Biochemist: What is the target, and where does the binder sit on it?

Structural biologist: It is a cupin. The modelled site is mostly a proline-rich run of loops near the start of the chain, with a small hydrophobic patch on a nearby helix.

Biochemist: The target sequence is: MSDDAIDAPPVAPIAALEVPPRVQSSSYPPVFAAQMDGRQKRALGAVFGLRNFGVNLTTLAPGARSALRHGHSLQDEFVYIVSGTPSLMTNAGERLLQPGMCAGFRAGDGDAHCLINRSQAAVTYLEVGDRSTGDCITYPDDDLMLVSTEDGQWSYRHKDGTPY

The starting design, a 90-residue minibinder with three helices, is: STPEERAANDAEIERLYKAIDAKFKRIDVVKGALAKDPNNPKLIAEKEKETAQLDKLMDQMIEAFARKSPRALRILLVLLIDLGLLSPNQ

This is the structural model for those sequences.
């Protein structure tokens, strides 16, 4: 046991903006990572040790996007708009959202989605995603897929299966 | 600490965020090149150098958060462990 083991008592309730942004801005391959510029994620759930779903408070600077447009095979997603006016992209097209609006994306529906901030003001939204194992993520607009490896790790690949 | 010291520390944290993110991106580029040429000694050495520089930047970030408060440091460490960037036993 380490002499410097981190004290792990439950974190008391805190203001969400006191949670520092994630230090790594994107895990995408470099060719896509720049498209995530201007996105900041605060991993609210992780502060409290939540394991069954992720909760982020995400801020998008003007021009930034939440992710590449994508869909999940097993993980549900939910978003709630806190401030600003993001555009929601789905298979049905693009729709402007307002604060107080929410959207849900049921796993397996194939409705690939993302948010884009086309406005001149910052956008902030709460996002919740479950962590169901065995999930597969599709990216209909990009030469990208996310596959699980035999050791349970995840790897980004070209659509032909070759690695980045 | 004084307001000036806190402002300087906050500015350092902002600098560190940018430097750390750039380092992650650089390491990913080197990893991609290594996947295509795994035994290239120049790429192996570059990955080792960039990883060591990332580790130093992460240590500086931890120190900067410690200067903010014990609570700020605890939160950062929980998040780094969650990301797999720090072992609970380090």
């Amino acid at each position: 046991m380490s002499d410097d083991a981190i004290d792990a008592p439950p974190v008391a309730p805190i203001a969400a903006l006191e949670v520092p942004p994630r230090v790594q801005s994107s895990s995408y391959p470099p060719v896509f990572a720049a498209q995530m510029d201007g996105r900041q994620k605060r991993a609210l759930g992780a502060v409290f040790g939540l394991r069954n779903f992720g909760v982020n408070l995400t801020t998008l600077a003007p021009g930034a996007r939440s992710a590449l447009r994508h869909g999940h095979s097993l993980q549900d997603e939910f978003v709630y708009i806190v401030s600003g006016t993001p555009s929601l992209m789905t298979n049905a097209g693009e729709r402007l959202l307002q604060p107080g609006m929410c959207a849900g994306f049921r796993a397996g529906d194939g409705d690939a989605h993302c948010l884009i901030n086309r406005s001149q003001a910052a956008v902030t939204y709460l996002e919740v995603g479950d962590r169901s194992t065995g999930d597969c993520i599709t990216y209909p607009d990009d030469d990208l897929m996310l596959v699980s490896t035999e050791d349970g790790q995840w790897s980004y690949r070209h659509k032909d299966g070759t690695p980045y | 600490s004084t307001p000036e010291e806190r402002a300087a520390n906050d500015a350092e944290i902002e600098r560190l965020y940018k430097a750390i993110d750039a380092k992650f991106k650089r390491i990913d580029v080197v990893k991609g090149a290594l996947a295509k040429d795994p035994n290239n000694p120049k790429l192996i050495a570059e990955k080792e150098k960039e990883t060591a520089q990332l580790d130093k930047l992460m240590d500086q970030m931890i120190e900067a958060f410690a200067r903010k408060s014990p609570r700020a440091l605890r939160i950062l460490l929980v998040l780094l462990i969650d990301l797999g960037l720090l072992s609970p036993n380090q």

Structural biologist: The structures and the effect of each mutation are inferred from computation, not measured.

Biochemist: Does Val78→Ile improve complementarity with the target?

Structural biologist: Yes, predicted binding improves. Binder position 78, in helix 3, rests against target Val47 with either side chain, and binder Arg74 gains a hydrogen bond to the backbone of target Pro9. Isoleucine's extra carbon probably fills this hydrophobic spot more snugly. This becomes the working design.

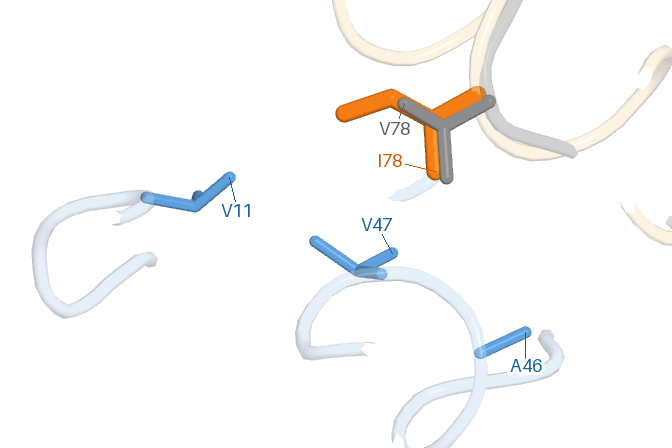
Val78→Ile, with the old side chain gray, the new one orange, and target Val11, Ala46 and Val47 blue. The close-ups each come from a single predicted structure, whose polar contacts are dashed; some don't hold up in repeat predictions, and the text doesn't count them.

Biochemist: How does Leu80→Phe fare against the working design?

Structural biologist: It is predicted to fare far worse. Both side chains reach from helix 3 to target Val23, and binder Ile20 even joins them, so the contacts don't explain the drop. Perhaps the rigid ring fits poorly where leucine can adjust. Leu80 stays.

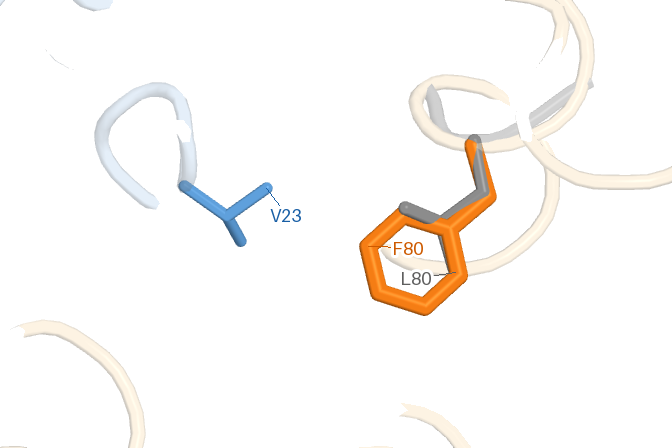
Leu80→Phe beside target Val23.

Biochemist: Do Tyr17→Ile and Arg74→Met make the binder less effective?

Structural biologist: Yes, far less in the prediction, which cannot place the binder reliably. In the working design, Tyr17 of helix 1 lies against target Pro21 and Val23 and hydrogen-bonds to the Pro21 backbone, while binder Arg74 bonds to the backbone of target Pro9. Neither new side chain can donate such a bond, so either loss could matter. Both mutations are dropped.

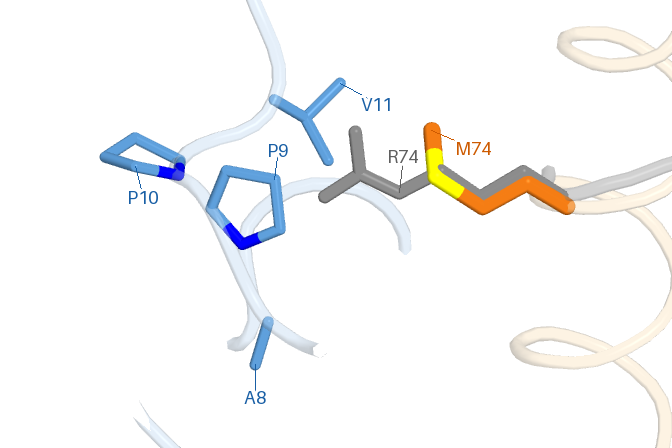
Arg74→Met, laid onto the earlier pose, near target Ala8, Pro9, Pro10 and Val11.

Biochemist: Are Asp21→Gly and Leu83→Lys likely to reinforce the interaction?

Structural biologist: No, they are expected to undermine it. Binder Asp21 hydrogen-bonds to target Ser25, including its backbone, and binder Leu83 leans on target Arg22. Neither replacement holds a lasting contact. The binder shifts, parting its Leu80 from target Val23, although its Ile20 reaches that valine and its Pro88 meets target Leu146 and Trp154. Glycine may also loosen helix 1, but the mutations' effects can't be separated. Neither is kept.

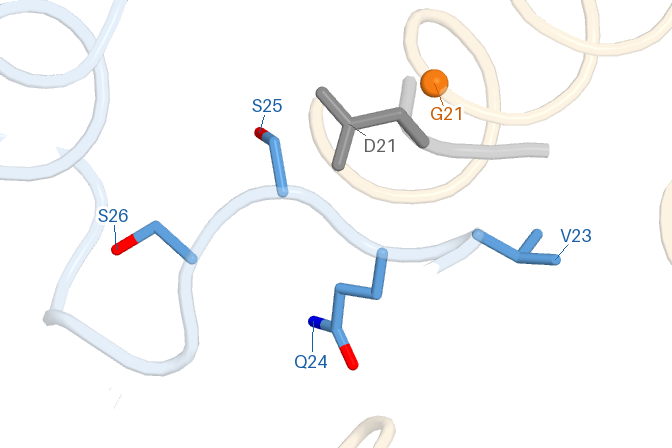
Asp21→Gly beside target Val23, Gln24, Ser25 and Ser26.

Biochemist: Do Ala7→Glu and Arg71→Gln improve the fit?

Structural biologist: No, predicted binding is about unchanged. Binder position 7 has no stable partner on the target either way. Arg71, in helix 3, contacts target Ile14 and forms a salt bridge with target Glu18, whereas neutral glutamine only grazes Ile14. The bridge may be dispensable, or offset by a new contact between binder Ile75 and target Val47. The working design stands.

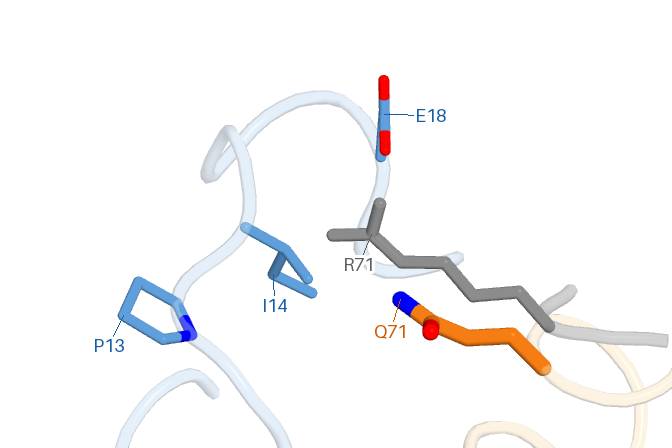
Arg71→Gln near target Pro13, Ile14 and Glu18.

Biochemist: How does the design with Tyr17→Ala and Leu79→Trp compare?

Structural biologist: Far worse, by prediction, with no dependable bound arrangement. Alanine removes the binder's tyrosine ring and its hydrogen bond. Leu79, in helix 3, nestles among target Pro20, Ala46 and Val47, where tryptophan may be too bulky. Either could be responsible, and neither goes forward.

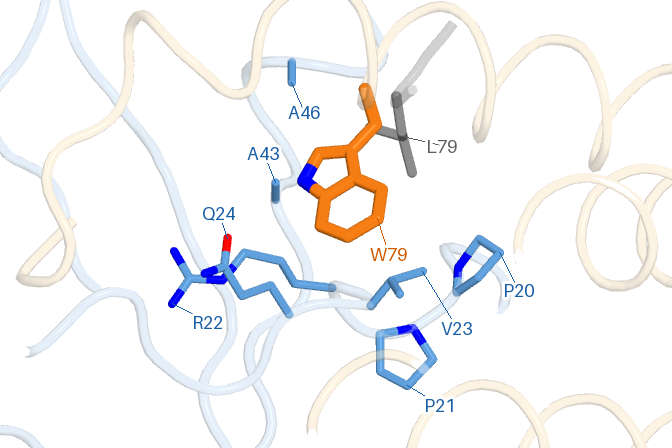
Leu79→Trp with target Pro20 through Gln24, Ala43 and Ala46.

Biochemist: Do Phe24→Leu and Asp82→Arg render the binder less effective?

Structural biologist: Yes, it is modelled as far less effective, and its placement becomes uncertain. Phe24 in helix 1 normally lies against target Gln24, and Asp82 in helix 3 against target Ala46. Leucine gives up a broad aromatic face, while arginine adds length and reverses the charge. Which matters more is unclear, and both are discarded.

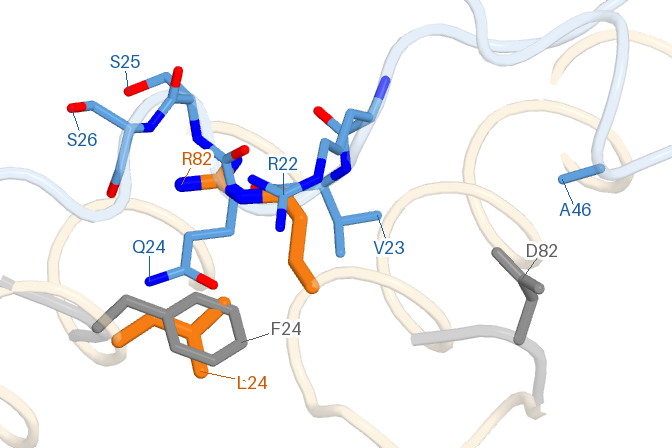
Phe24→Leu and Asp82→Arg, laid onto the earlier pose, with target Arg22 through Ser26 and Ala46.

Biochemist: Is the interaction likely to be strengthened by Tyr17→Phe with Ile78→Ala?

Structural biologist: No, it is predicted to be greatly weakened, and no convincing pose emerges. Phenylalanine keeps the ring but lacks the hydroxyl that can bond to the backbone of target Pro21. Alanine removes most of the side chain that covers target Val47. Since they come together, this doesn't prove the hydroxyl essential. The binder keeps Tyr17 and Ile78.

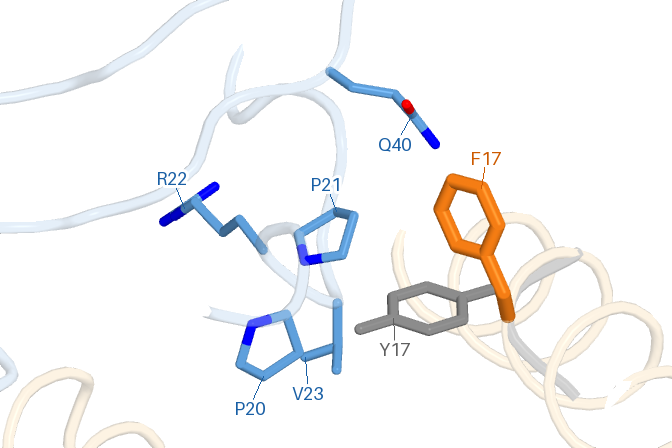
Tyr17→Phe, laid onto the earlier pose, near target Pro20 through Val23 and Gln40.

Biochemist: Do Gly32→Val and Ser69→Gly improve complementarity?

Structural biologist: Yes, computed binding improves. Gly32, in helix 1, only skims target Tyr164, whereas valine settles against target Pro30. Binder Ile20 and Ile75 also gain contacts with target Val23 and Val47, respectively. Position 69, in a binder loop, has no consistent target contact before or after. A nonpolar side chain against proline is a plausible benefit, though glycine might also ease the loop's turn. Both mutations enter the working design.

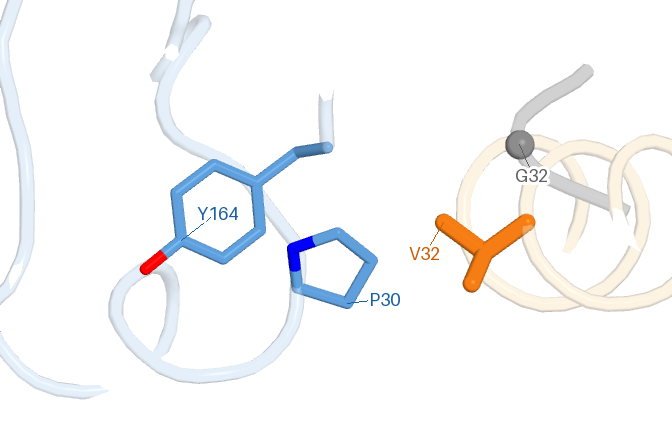
Gly32→Val beside target Pro30 and Tyr164.

Biochemist: How does Val32→Ala with Leu85→Thr fare against that?

Structural biologist: About equally, in the prediction. Alanine just brushes target Pro30, and threonine, in a binder loop, loses leucine's faint touch on target Val23. The binder moves, bringing its Leu83 to target Gln24 and its Pro88 to target Leu146, which may compensate. Valine itself seems not to be required, but the working design is unchanged.

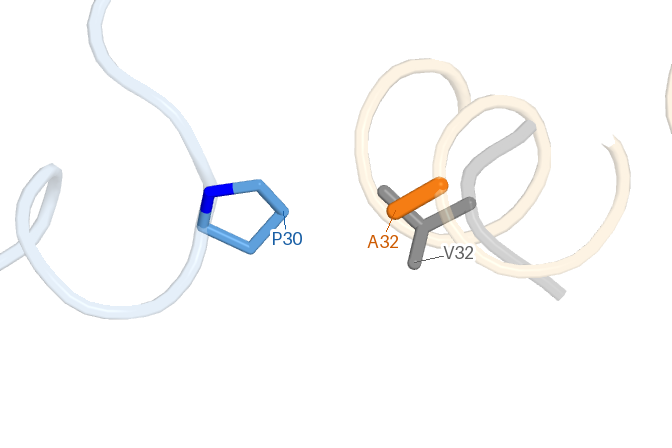
Val32→Ala beside target Pro30.

Biochemist: Do Ile75→Val and Leu83→Ala make the binder less effective?

Structural biologist: No, it is predicted to be more effective. Both shorten side chains in helix 3. Valine keeps the contact with target Pro20 but gives up target Val47, and alanine lets go of target Arg22. Binder Asp21 also ends up near target Asp37, a like charge. These contacts don't account for the gain; possibly less bulk lets the helix seat more comfortably. Both mutations are carried forward.

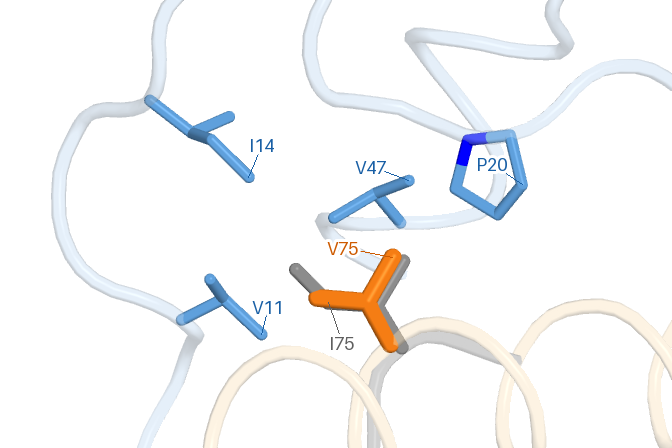
Ile75→Val among target Val11, Ile14, Pro20 and Val47.

Biochemist: Are Tyr17→Val and Lys25→Ala likely to reinforce the interaction?

Structural biologist: No, the modelled interaction weakens. Valine loses the hydrogen bond to target Pro21 and only skirts that loop, while alanine removes helix 1's salt bridge to target Asp37. Binder Val75 and Leu80 also lose target Pro20 and Val23, respectively. Binder Asp21 escapes the like charge and gains a backbone hydrogen bond with target Val23, apparently too little to compensate. Neither mutation is retained.

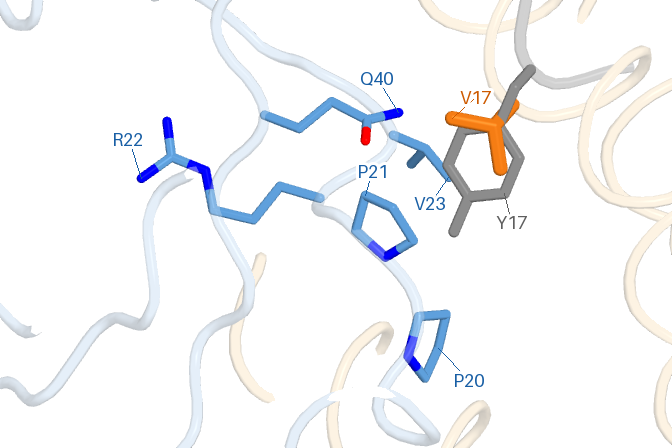
Tyr17→Val near target Pro20 through Val23 and Gln40.

Biochemist: Does Gln90→Tyr improve the fit at the interface?

Structural biologist: No, predicted binding stays about the same. Glutamine, the binder's last residue, hardly reaches target Met1, and tyrosine finds no lasting partner. A chain end is probably too mobile to make use of the ring. Gln90 remains.

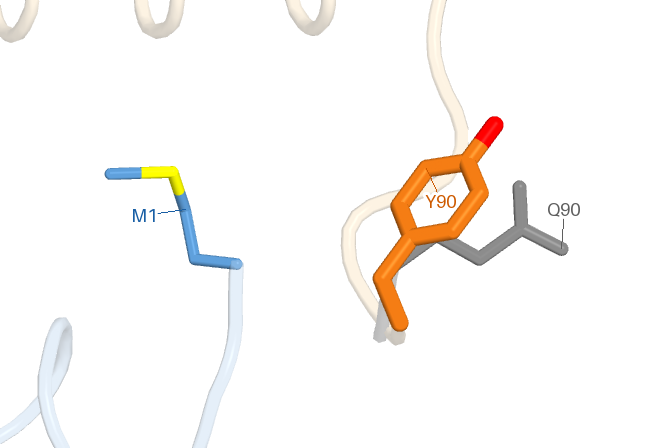
Gln90→Tyr with target Met1.

Biochemist: How does the design with Asp21→Leu and Gln90→Ile fare?

Structural biologist: Far worse in the prediction, with no trustworthy placement on the target. Leucine's side chain cannot reproduce aspartate's hydrogen bonding to target Ser25, even if it removes the repulsion from target Asp37. Binder position 90 has only a glancing contact to lose and tolerates tyrosine, so I suspect position 21, though this pair doesn't isolate it. Both are left out.

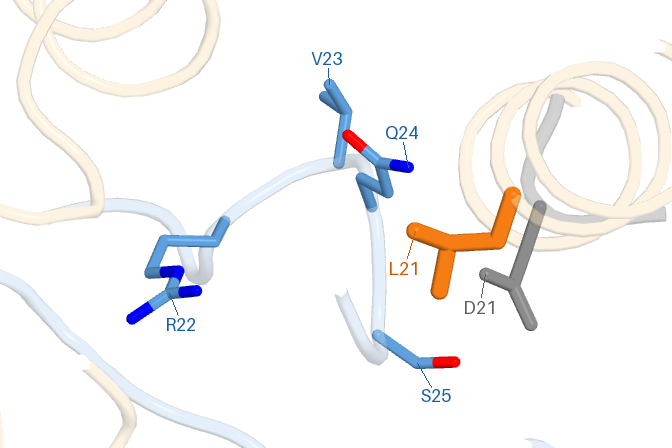
Asp21→Leu, laid onto the earlier pose, beside target Arg22 through Ser25.

Biochemist: Do Leu79→Ala and Asn89→Asp render the binder less effective?

Structural biologist: Yes, predicted binding is far weaker. Alanine no longer holds target Pro20, Ala46 or Val47, and the binder shifts. Its loop residue 89 trades light contact with target Met1 and Ser2 for equally light contact around target Tyr28 and Lys41. New contacts appear, including binder Met58 with target Val23, but losing leucine's hydrophobic bridge plausibly outweighs them. The added charge could also contribute. Neither mutation is kept.

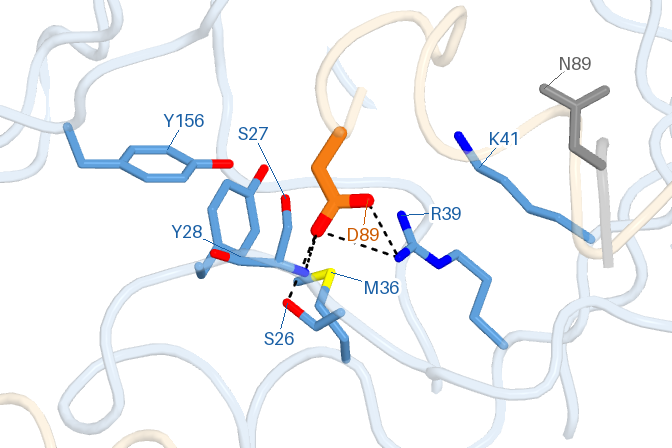
Asn89→Asp, with the old binder laid onto the new pose, near target residues including Tyr28, Arg39 and Lys41.

Biochemist: Is the interaction likely to be reinforced by Ile78→Arg and Leu80→Lys?

Structural biologist: No, it is expected to be severely undermined. Arginine still meets target Val47 and adds hydrogen bonds to the backbone of target Ala8 and Pro9, but lysine abandons target Val23. The binder repositions, with its Asp28 against target Pro30 and its Pro88 against target Leu146 and Trp154. Putting charges on this hydrophobic face probably costs more than the new bonds return. The working design stands.

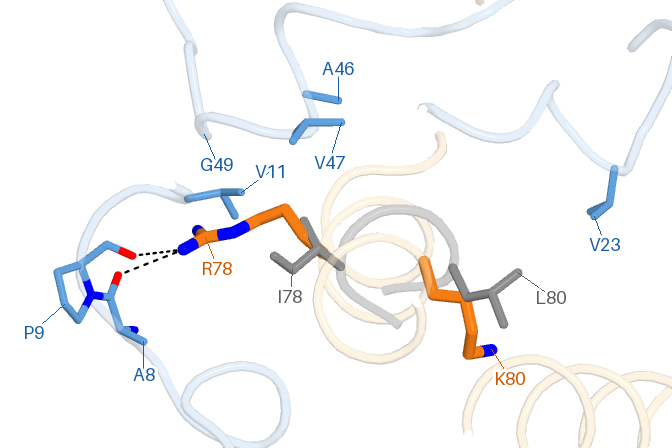
Ile78→Arg and Leu80→Lys with target residues including Ala8, Pro9, Val23 and Val47.

Biochemist: Does Val32→Phe improve complementarity?

Structural biologist: No, computed binding is essentially unchanged. The ring keeps valine's contact with target Pro30 and extends to target Pro29 and Tyr164. Aromatic rings often suit proline, yet the wider contact brings no evident benefit, suggesting that this position is tolerant of size. Val32 stays.

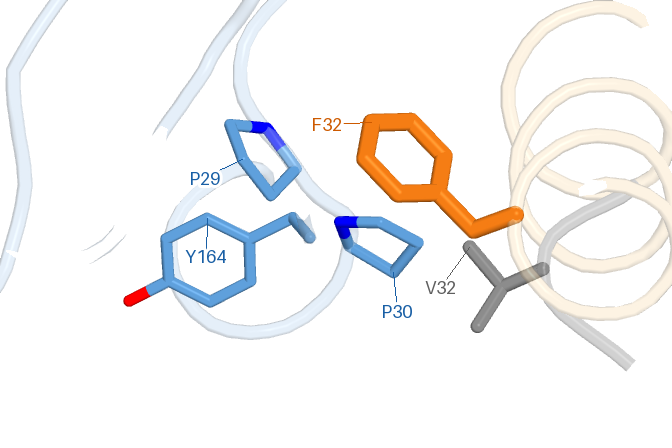
Val32→Phe beside target Pro29, Pro30 and Tyr164.

Biochemist: Which design ranks best overall?

Structural biologist: The one carrying Gly32→Val, Ser69→Gly, Ile75→Val, Val78→Ile and Leu83→Ala. Its predicted binding is far better than the starting design's, and its interface is modelled with confidence.

Its sequence is: STPEERAANDAEIERLYKAIDAKFKRIDVVKVALAKDPNNPKLIAEKEKETAQLDKLMDQMIEAFARKGPRALRVLLILLIDAGLLSPNQ

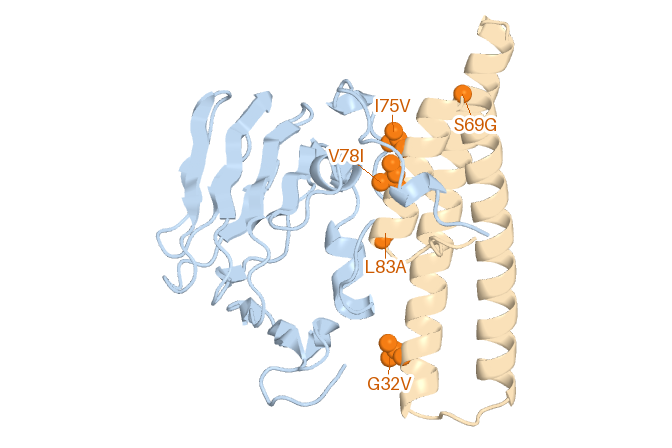
The final complex, with the target pale blue, the binder pale orange, and side chains that differ from the start as orange spheres.

Biochemist: So what does this target want from a binder?

Structural biologist: On helix 3, the predictions favor medium-sized aliphatic side chains: Ile78 against target Val47, Leu79 among target Pro20, Ala46 and Val47, and Leu80 against target Val23. Single mutations support isoleucine over valine at 78 and leucine over phenylalanine at 80. The smaller Val75 and Ala83 are favored as a pair, and binder Arg74 supplies a hydrogen bond to the target backbone.

On helix 1, they favor side chains matched to the target's loops: Tyr17 bonding to target Pro21, Asp21 bonding to target Ser25, Phe24 covering target Val23 and Gln24, and Lys25 pairing with target Asp37. That evidence comes from paired mutations, so each residue's share is uncertain. Binder Val32 with Gly69 is preferred to the starting pair, though position 32 accepts several nonpolar sizes, and positions 7, 71, 85 and 90 show some latitude.

The predictions disfavor designs that replace binder Tyr17 or Asp21, greatly resize Leu79, put positive charges at 78 and 80, or combine Leu24 with Arg82. They favor a well-fitted hydrophobic face with its neighboring hydrogen bonds intact over simply adding contacts.